Client: The target is a DinB-like domain-containing protein from Bacillales: MNRIEELVNEFAACNDWVKELTEVPEEELFQPIRKGKWSIAEIISHMTYCDRYVLEETIPQMKQDANLTTVDFEVINSKASAYAMIGVKAVQLVAEKLQIRNELVTVLREKTEQDFFATFILNGEEKDPYSGYPHTLFNYIAAFAWHDNHHKQQIDRFLLEKSK

The starting nanobody, numbered sequentially along its chain, is: QVQLQESGGGLVQPGGSLTLSCAASGYTFSDYLMGWFRQAPGKENEGVAAITPSYNAATYADSVKGRFTISRDNAKDTVYLRMNSLKPEDTAIYYCASFNPKDRTRSIFDYWGQGTQVTVSS

Consultant: Every structure and effect on binding here is computed rather than measured, and reflects how a prediction model judges the interface.

Client: The first round is T105Y+S107D, in the binder's CDR3 loop. Thr105 grazes target Pro32, while Ser107 rests on Pro32 and hydrogen-bonds to target Glu42. Is this bad news for binding?

Consultant: Yes, very bad news in the prediction, which finds no reliable pose. Aspartate may repel Glu42, though the bulky tyrosine could also be responsible.

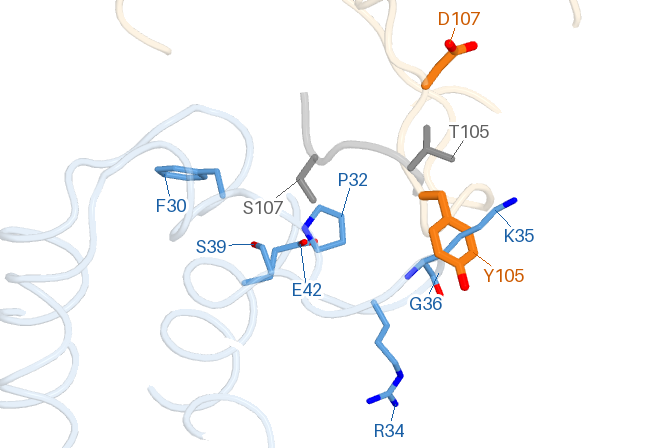
S107D+T105Y overlaid on the earlier pose near target Pro32 and Glu42, with old side chains gray, new ones orange and target residues blue. Only one of the repeated predictions is pictured each time, with dashes for its possible hydrogen bonds; a bond that most other predictions lack is treated as absent in the text.

Client: Weaker or stronger with S107N alone, replacing that same serine?

Consultant: Stronger, as predicted, so this becomes the best design so far. Asn107 keeps the contacts with target Pro32 and Glu42, hydrogen-bonds to Phe30's backbone and packs against Met85. The neutral amide's extra reach probably outweighs a lost backbone bond between binder Arg104 and target Gly36.

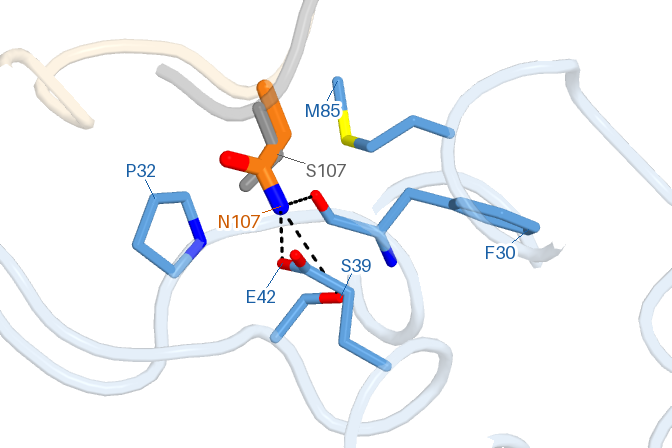
S107N beside target Phe30, Pro32, Glu42 and Met85.

Client: Does N107I help or hurt, replacing the amide that bonds to target Phe30 and Glu42?

Consultant: It hurts predicted binding. Isoleucine lies against target Phe30, Pro32, Ser39 and Met85, but its side chain cannot hydrogen-bond, and the packing apparently fails to compensate.

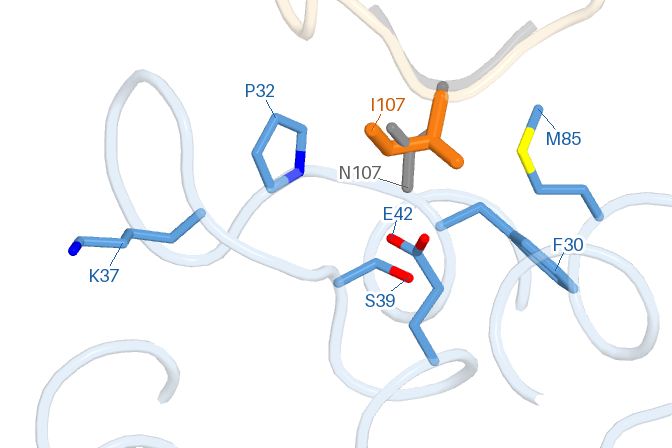
N107I among target Phe30, Pro32, Ser39 and Met85.

Client: Does R104Q+N107T make a weaker binder? Besides Asn107, it replaces CDR3's Arg104, which touches target Gly36 and Lys37, hydrogen-bonds to Ser81 and forms a salt bridge with Glu42.

Consultant: Yes, far weaker by prediction, with no dependable placement. Glutamine lacks the charge for that bridge and threonine is shorter than asparagine; either could matter.

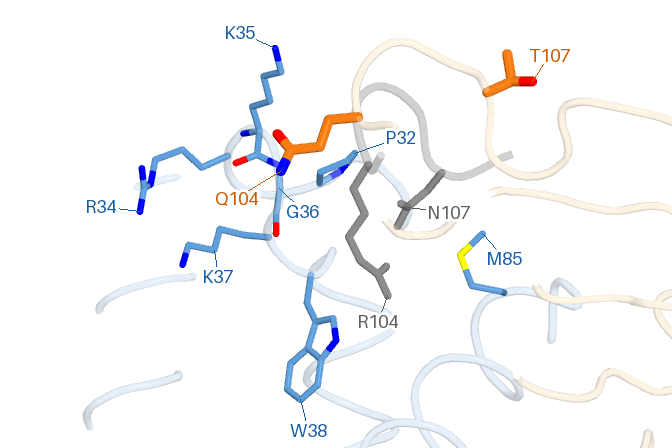
R104Q+N107T overlaid on the earlier pose near target Pro32, Gly36, Lys37 and Met85.

Client: Is T59Y+N107R+F109I bad news? In CDR2, Thr59 hydrogen-bonds to target Tyr49 and sits against Ala82 and Tyr83. In CDR3, Asn107 and Phe109 both touch target Met85.

Consultant: Yes, predicted binding falls sharply and the pose is uncertain. Tyrosine and arginine may crowd their sites, while isoleucine removes an aromatic ring from beside Met85. Their effects cannot be separated.

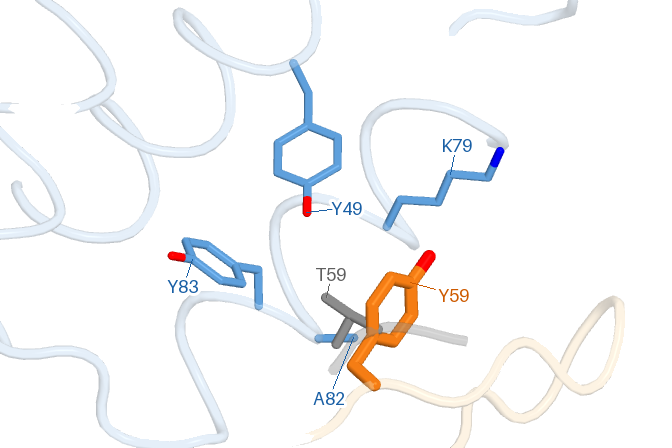
T59Y near target Tyr49, Ala82 and Tyr83.

Client: Weaker or stronger with L33I+A57D+R104Q? CDR1's Leu33 contacts target Ala82 and Met85, CDR2's Ala57 meets target Lys79, and Arg104 pairs with target Glu42.

Consultant: Much weaker in the model, which cannot settle on a pose. Aspartate might seem a good partner for Lys79, but any benefit is hidden. Losing the arginine is again a suspect, among other changes.

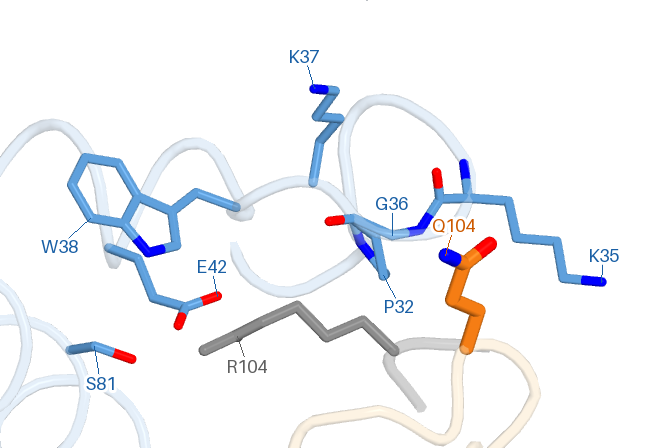
R104Q overlaid on the earlier pose near target Gly36, Glu42 and Ser81.

Client: Does Y55A+T59F+I108V help or hurt? CDR2's Tyr55 lies on target Glu74 and Val75, Thr59 bonds to target Tyr49, and CDR3's Ile108 brushes target Met85.

Consultant: It is predicted to hurt badly, leaving no trustworthy pose. Removing a packing ring at 55 and forcing one in at 59 are both plausible causes.

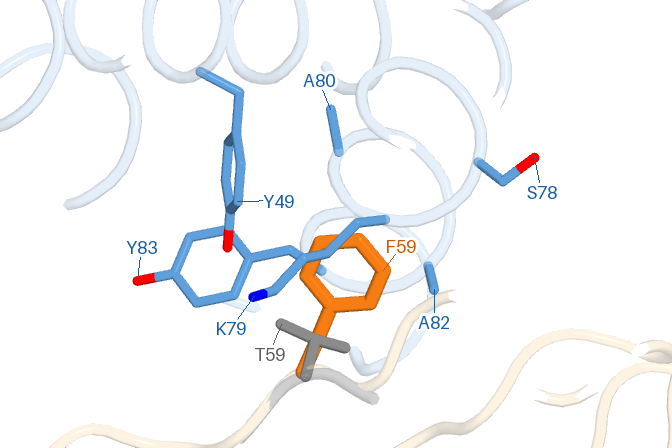
T59F overlaid on the earlier pose near target Tyr49, Ala82 and Tyr83.

Client: Does A58L+T105I weaken the binder? CDR2's Ala58 only skims target Lys79, and Thr105 skims target Pro32 and Lys35.

Consultant: Yes, it is expected to be far weaker, with no convincing pose. Such faint contacts don't explain that; perhaps the larger, greasier side chains disturb the loops.

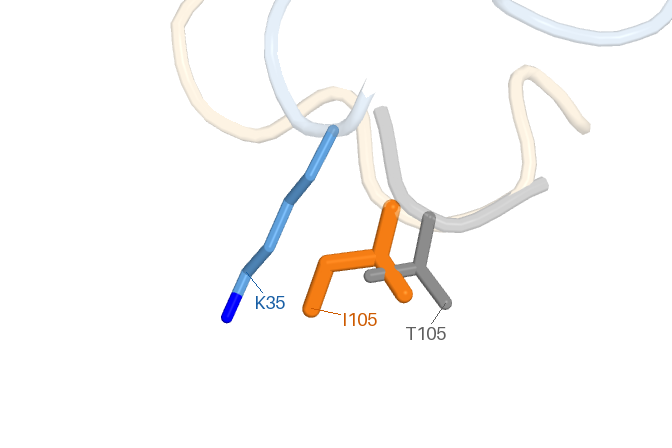
T105I beside target Lys35.

Client: Is L33F+T59N+F99W bad news? Leu33 and Thr59 both meet target Ala82, and CDR3's Phe99 leans on target Met85.

Consultant: Yes, the computed loss is large, and no clear pose emerges. Each side chain grows, so together they may overfill the space against this target helix.

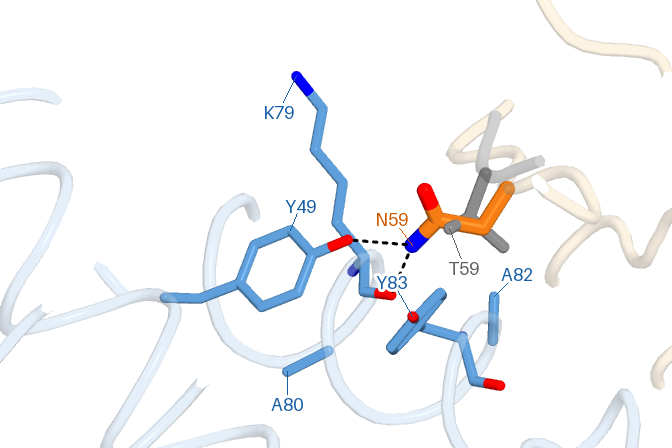
T59N near target Tyr49, Ala82 and Tyr83.

Client: Weaker or stronger with Y55H, changing the ring on target Glu74 and Val75?

Consultant: Neither; the prediction is about level, so Tyr55 stays. Histidine retains Val75 but loses Glu74, and binder Asn107 loses its bond to target Phe30. A smaller ring seems sufficient here.

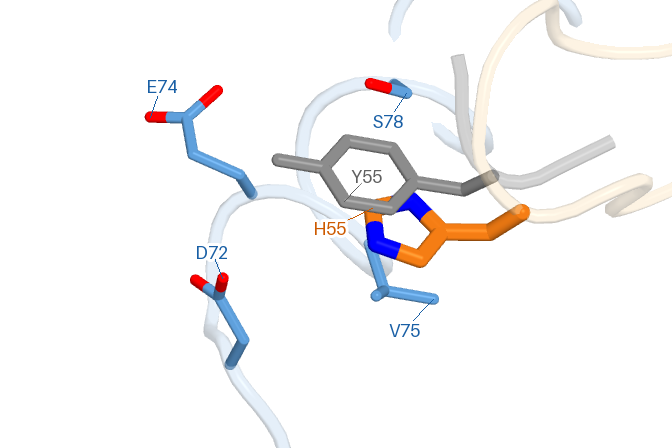
Y55H near target Glu74 and Val75.

Client: Does N107A help or hurt, trimming the side chain that reaches target Phe30, Pro32, Glu42 and Met85?

Consultant: It hurts, according to the model. Alanine keeps only Pro32, and the missing hydrogen bonds and packing likely account for the drop.

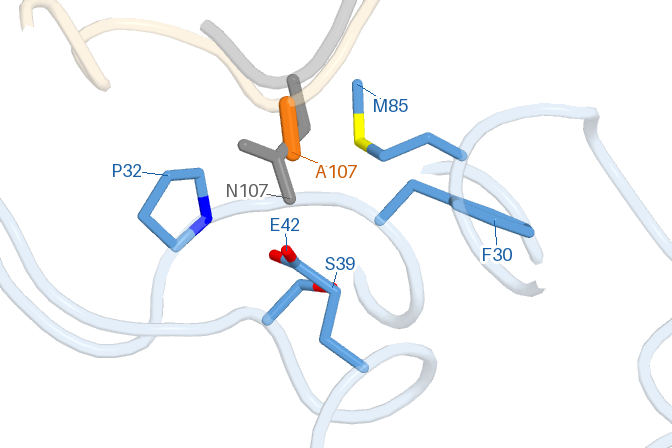
N107A with target Phe30, Pro32, Glu42 and Met85.

Client: Does R104T alone make a weaker binder? It removes the arginine contacting target Gly36, Lys37, Glu42 and Ser81.

Consultant: Yes, predicted binding is far weaker, without a credible pose. This isolates position 104: short, neutral threonine presumably cannot replace arginine's reach and charge. That also fits the rounds containing R104Q.

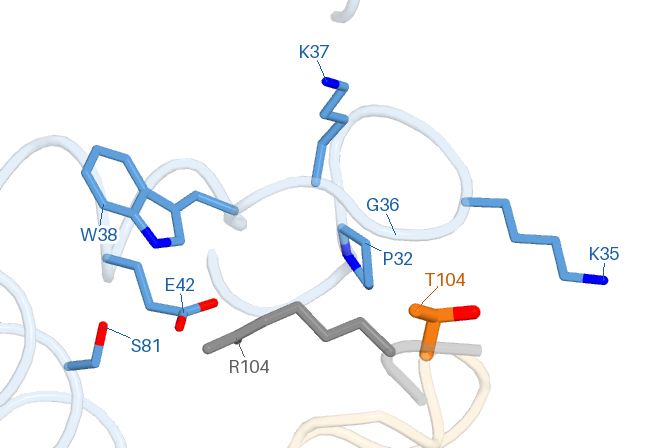
R104T near target Gly36, Lys37, Glu42 and Ser81.

Client: Is S54V+N107S+D110A bad news? CDR2's Ser54 and CDR3's Asp110 have no lasting target contact, whereas Asn107 bonds to target Phe30 and Glu42.

Consultant: Yes, modelled binding declines. Ser107 keeps only the Glu42 bond, and Val54 and Ala110 find no steady partners. Hydrogen bonds from binder Asp62 to target Gln92 and binder Arg104 to target Ser81 also vanish. Undoing S107N probably contributes.

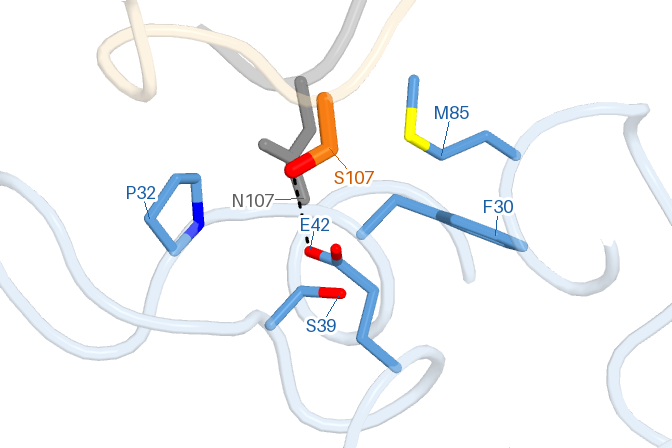
N107S with target Phe30, Glu42 and Met85.

Client: Weaker or stronger with M34E+T59S+D103E? CDR1's Met34 and CDR3's Asp103 make no steady target contact; Thr59 touches target Tyr49, Ala82 and Tyr83.

Consultant: Stronger in the prediction, making this the best design so far. Ser59 still packs against target Ala82 and Tyr83, but hydrogen-bonds to Lys79's backbone instead of Tyr49. Binder Ala57 gains target Ser78, and binder Arg104 gains target Pro32. Serine may let CDR2 settle closer, although the new glutamates, still without steady contacts, could act indirectly.

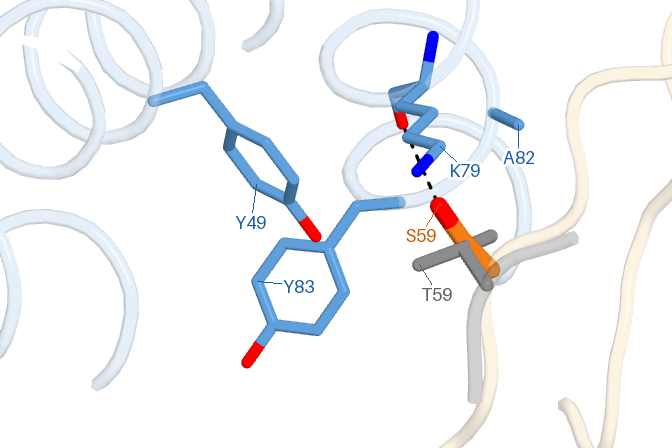
T59S among target Tyr49, Lys79, Ala82 and Tyr83.

Client: Does Y55S+N107M+F109L help or hurt? Tyr55 covers target Glu74 and Val75, Asn107 now bonds to target Phe30 and Ser39, and Phe109 contacts target Met85.

Consultant: It hurts severely in the model, with no reliable pose. Losing aromatic packing and the amide together may be too much, but no single cause stands out.

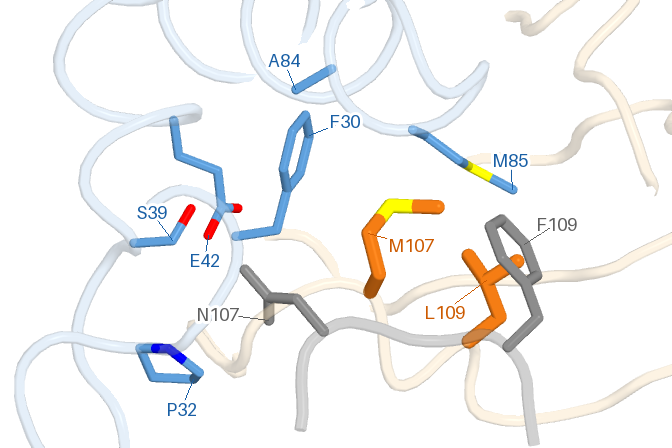
N107M+F109L near target Phe30, Ser39 and Met85.

Client: Does N107P+I108T make a weaker binder? Asn107 has those same bonds and packs against target Phe30, Pro32 and Met85, while Ile108 just brushes Met85.

Consultant: Not weaker; it is predicted to be stronger, and both substitutions are kept. Pro107 rests against target Phe30 and Gln31, while Thr108 still only grazes Met85. Binder Arg104 now bonds to target Phe30's backbone and packs against Met85, and binder Thr105's backbone bonds to target Gln31. Arg104 gives up packing against target Gly36 and Lys37, as binder Leu33 does against target Ala82.

Proline's rigid ring may shape the loop so that its neighbours supply the hydrogen bonds, which isoleucine and alanine apparently could not do. Thr108 may share the credit.

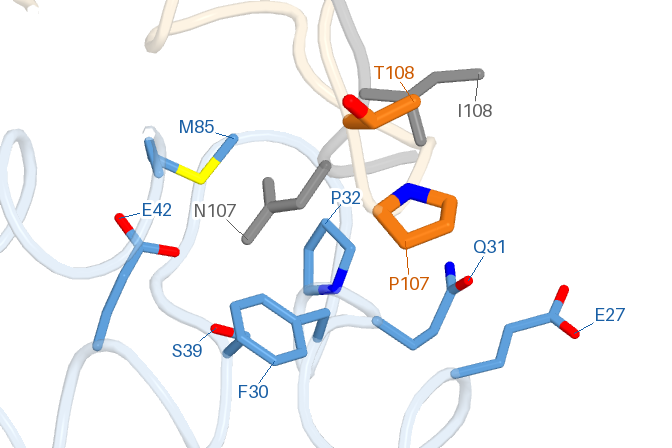
N107P+I108T near target Phe30, Gln31 and Met85.

Client: Which design is best overall?

Consultant: That last one, carrying M34E+T59S+D103E+N107P+I108T. It has a confidently modelled interface and is predicted to bind far better than the starting nanobody: QVQLQESGGGLVQPGGSLTLSCAASGYTFSDYLEGWFRQAPGKENEGVAAITPSYNAASYADSVKGRFTISRDNAKDTVYLRMNSLKPEDTAIYYCASFNPKERTRPTFDYWGQGTQVTVSS

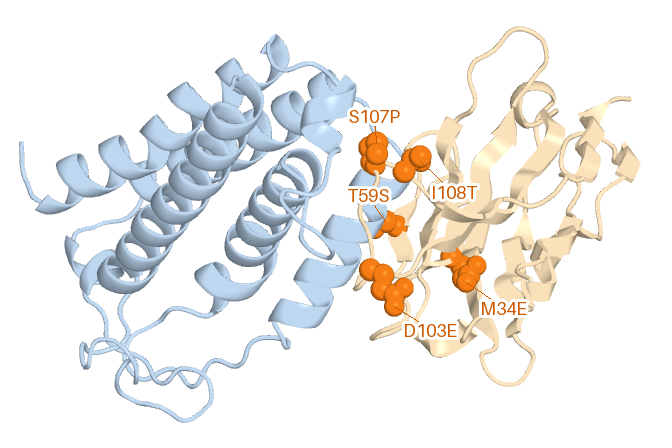
The final complex, with the target pale blue, the binder pale orange and side chains that differ from the start as orange spheres.

Client: What does this target want from a binder?

Consultant: In CDR3, the predictions favor a long, positive arginine at 104, paired with target Glu42. At 107 they favor asparagine's hydrogen bonds or, better, proline accompanied by Thr108, with the loop set against target Phe30 and Gln31.

In CDR2, they favor a small hydroxyl side chain at 59, against target Ala82 and Tyr83, and a tyrosine or histidine ring at 55, over target Val75. Binder Phe99 and Phe109 pack against target Met85, though neither is changed alone.

The framework contributes too, without being varied: binder Phe37 and Gly47 hold target Ile86, binder Glu44 pairs with target Lys89, and binder Asp62 bonds to target Gln92 despite sitting near the like-charged Glu96.

The predictions argue against giving up Arg104 and against isoleucine or alanine at 107. Larger side chains at 59 or 105, and charged ones at 107, also look risky, though that evidence comes only from combined substitutions.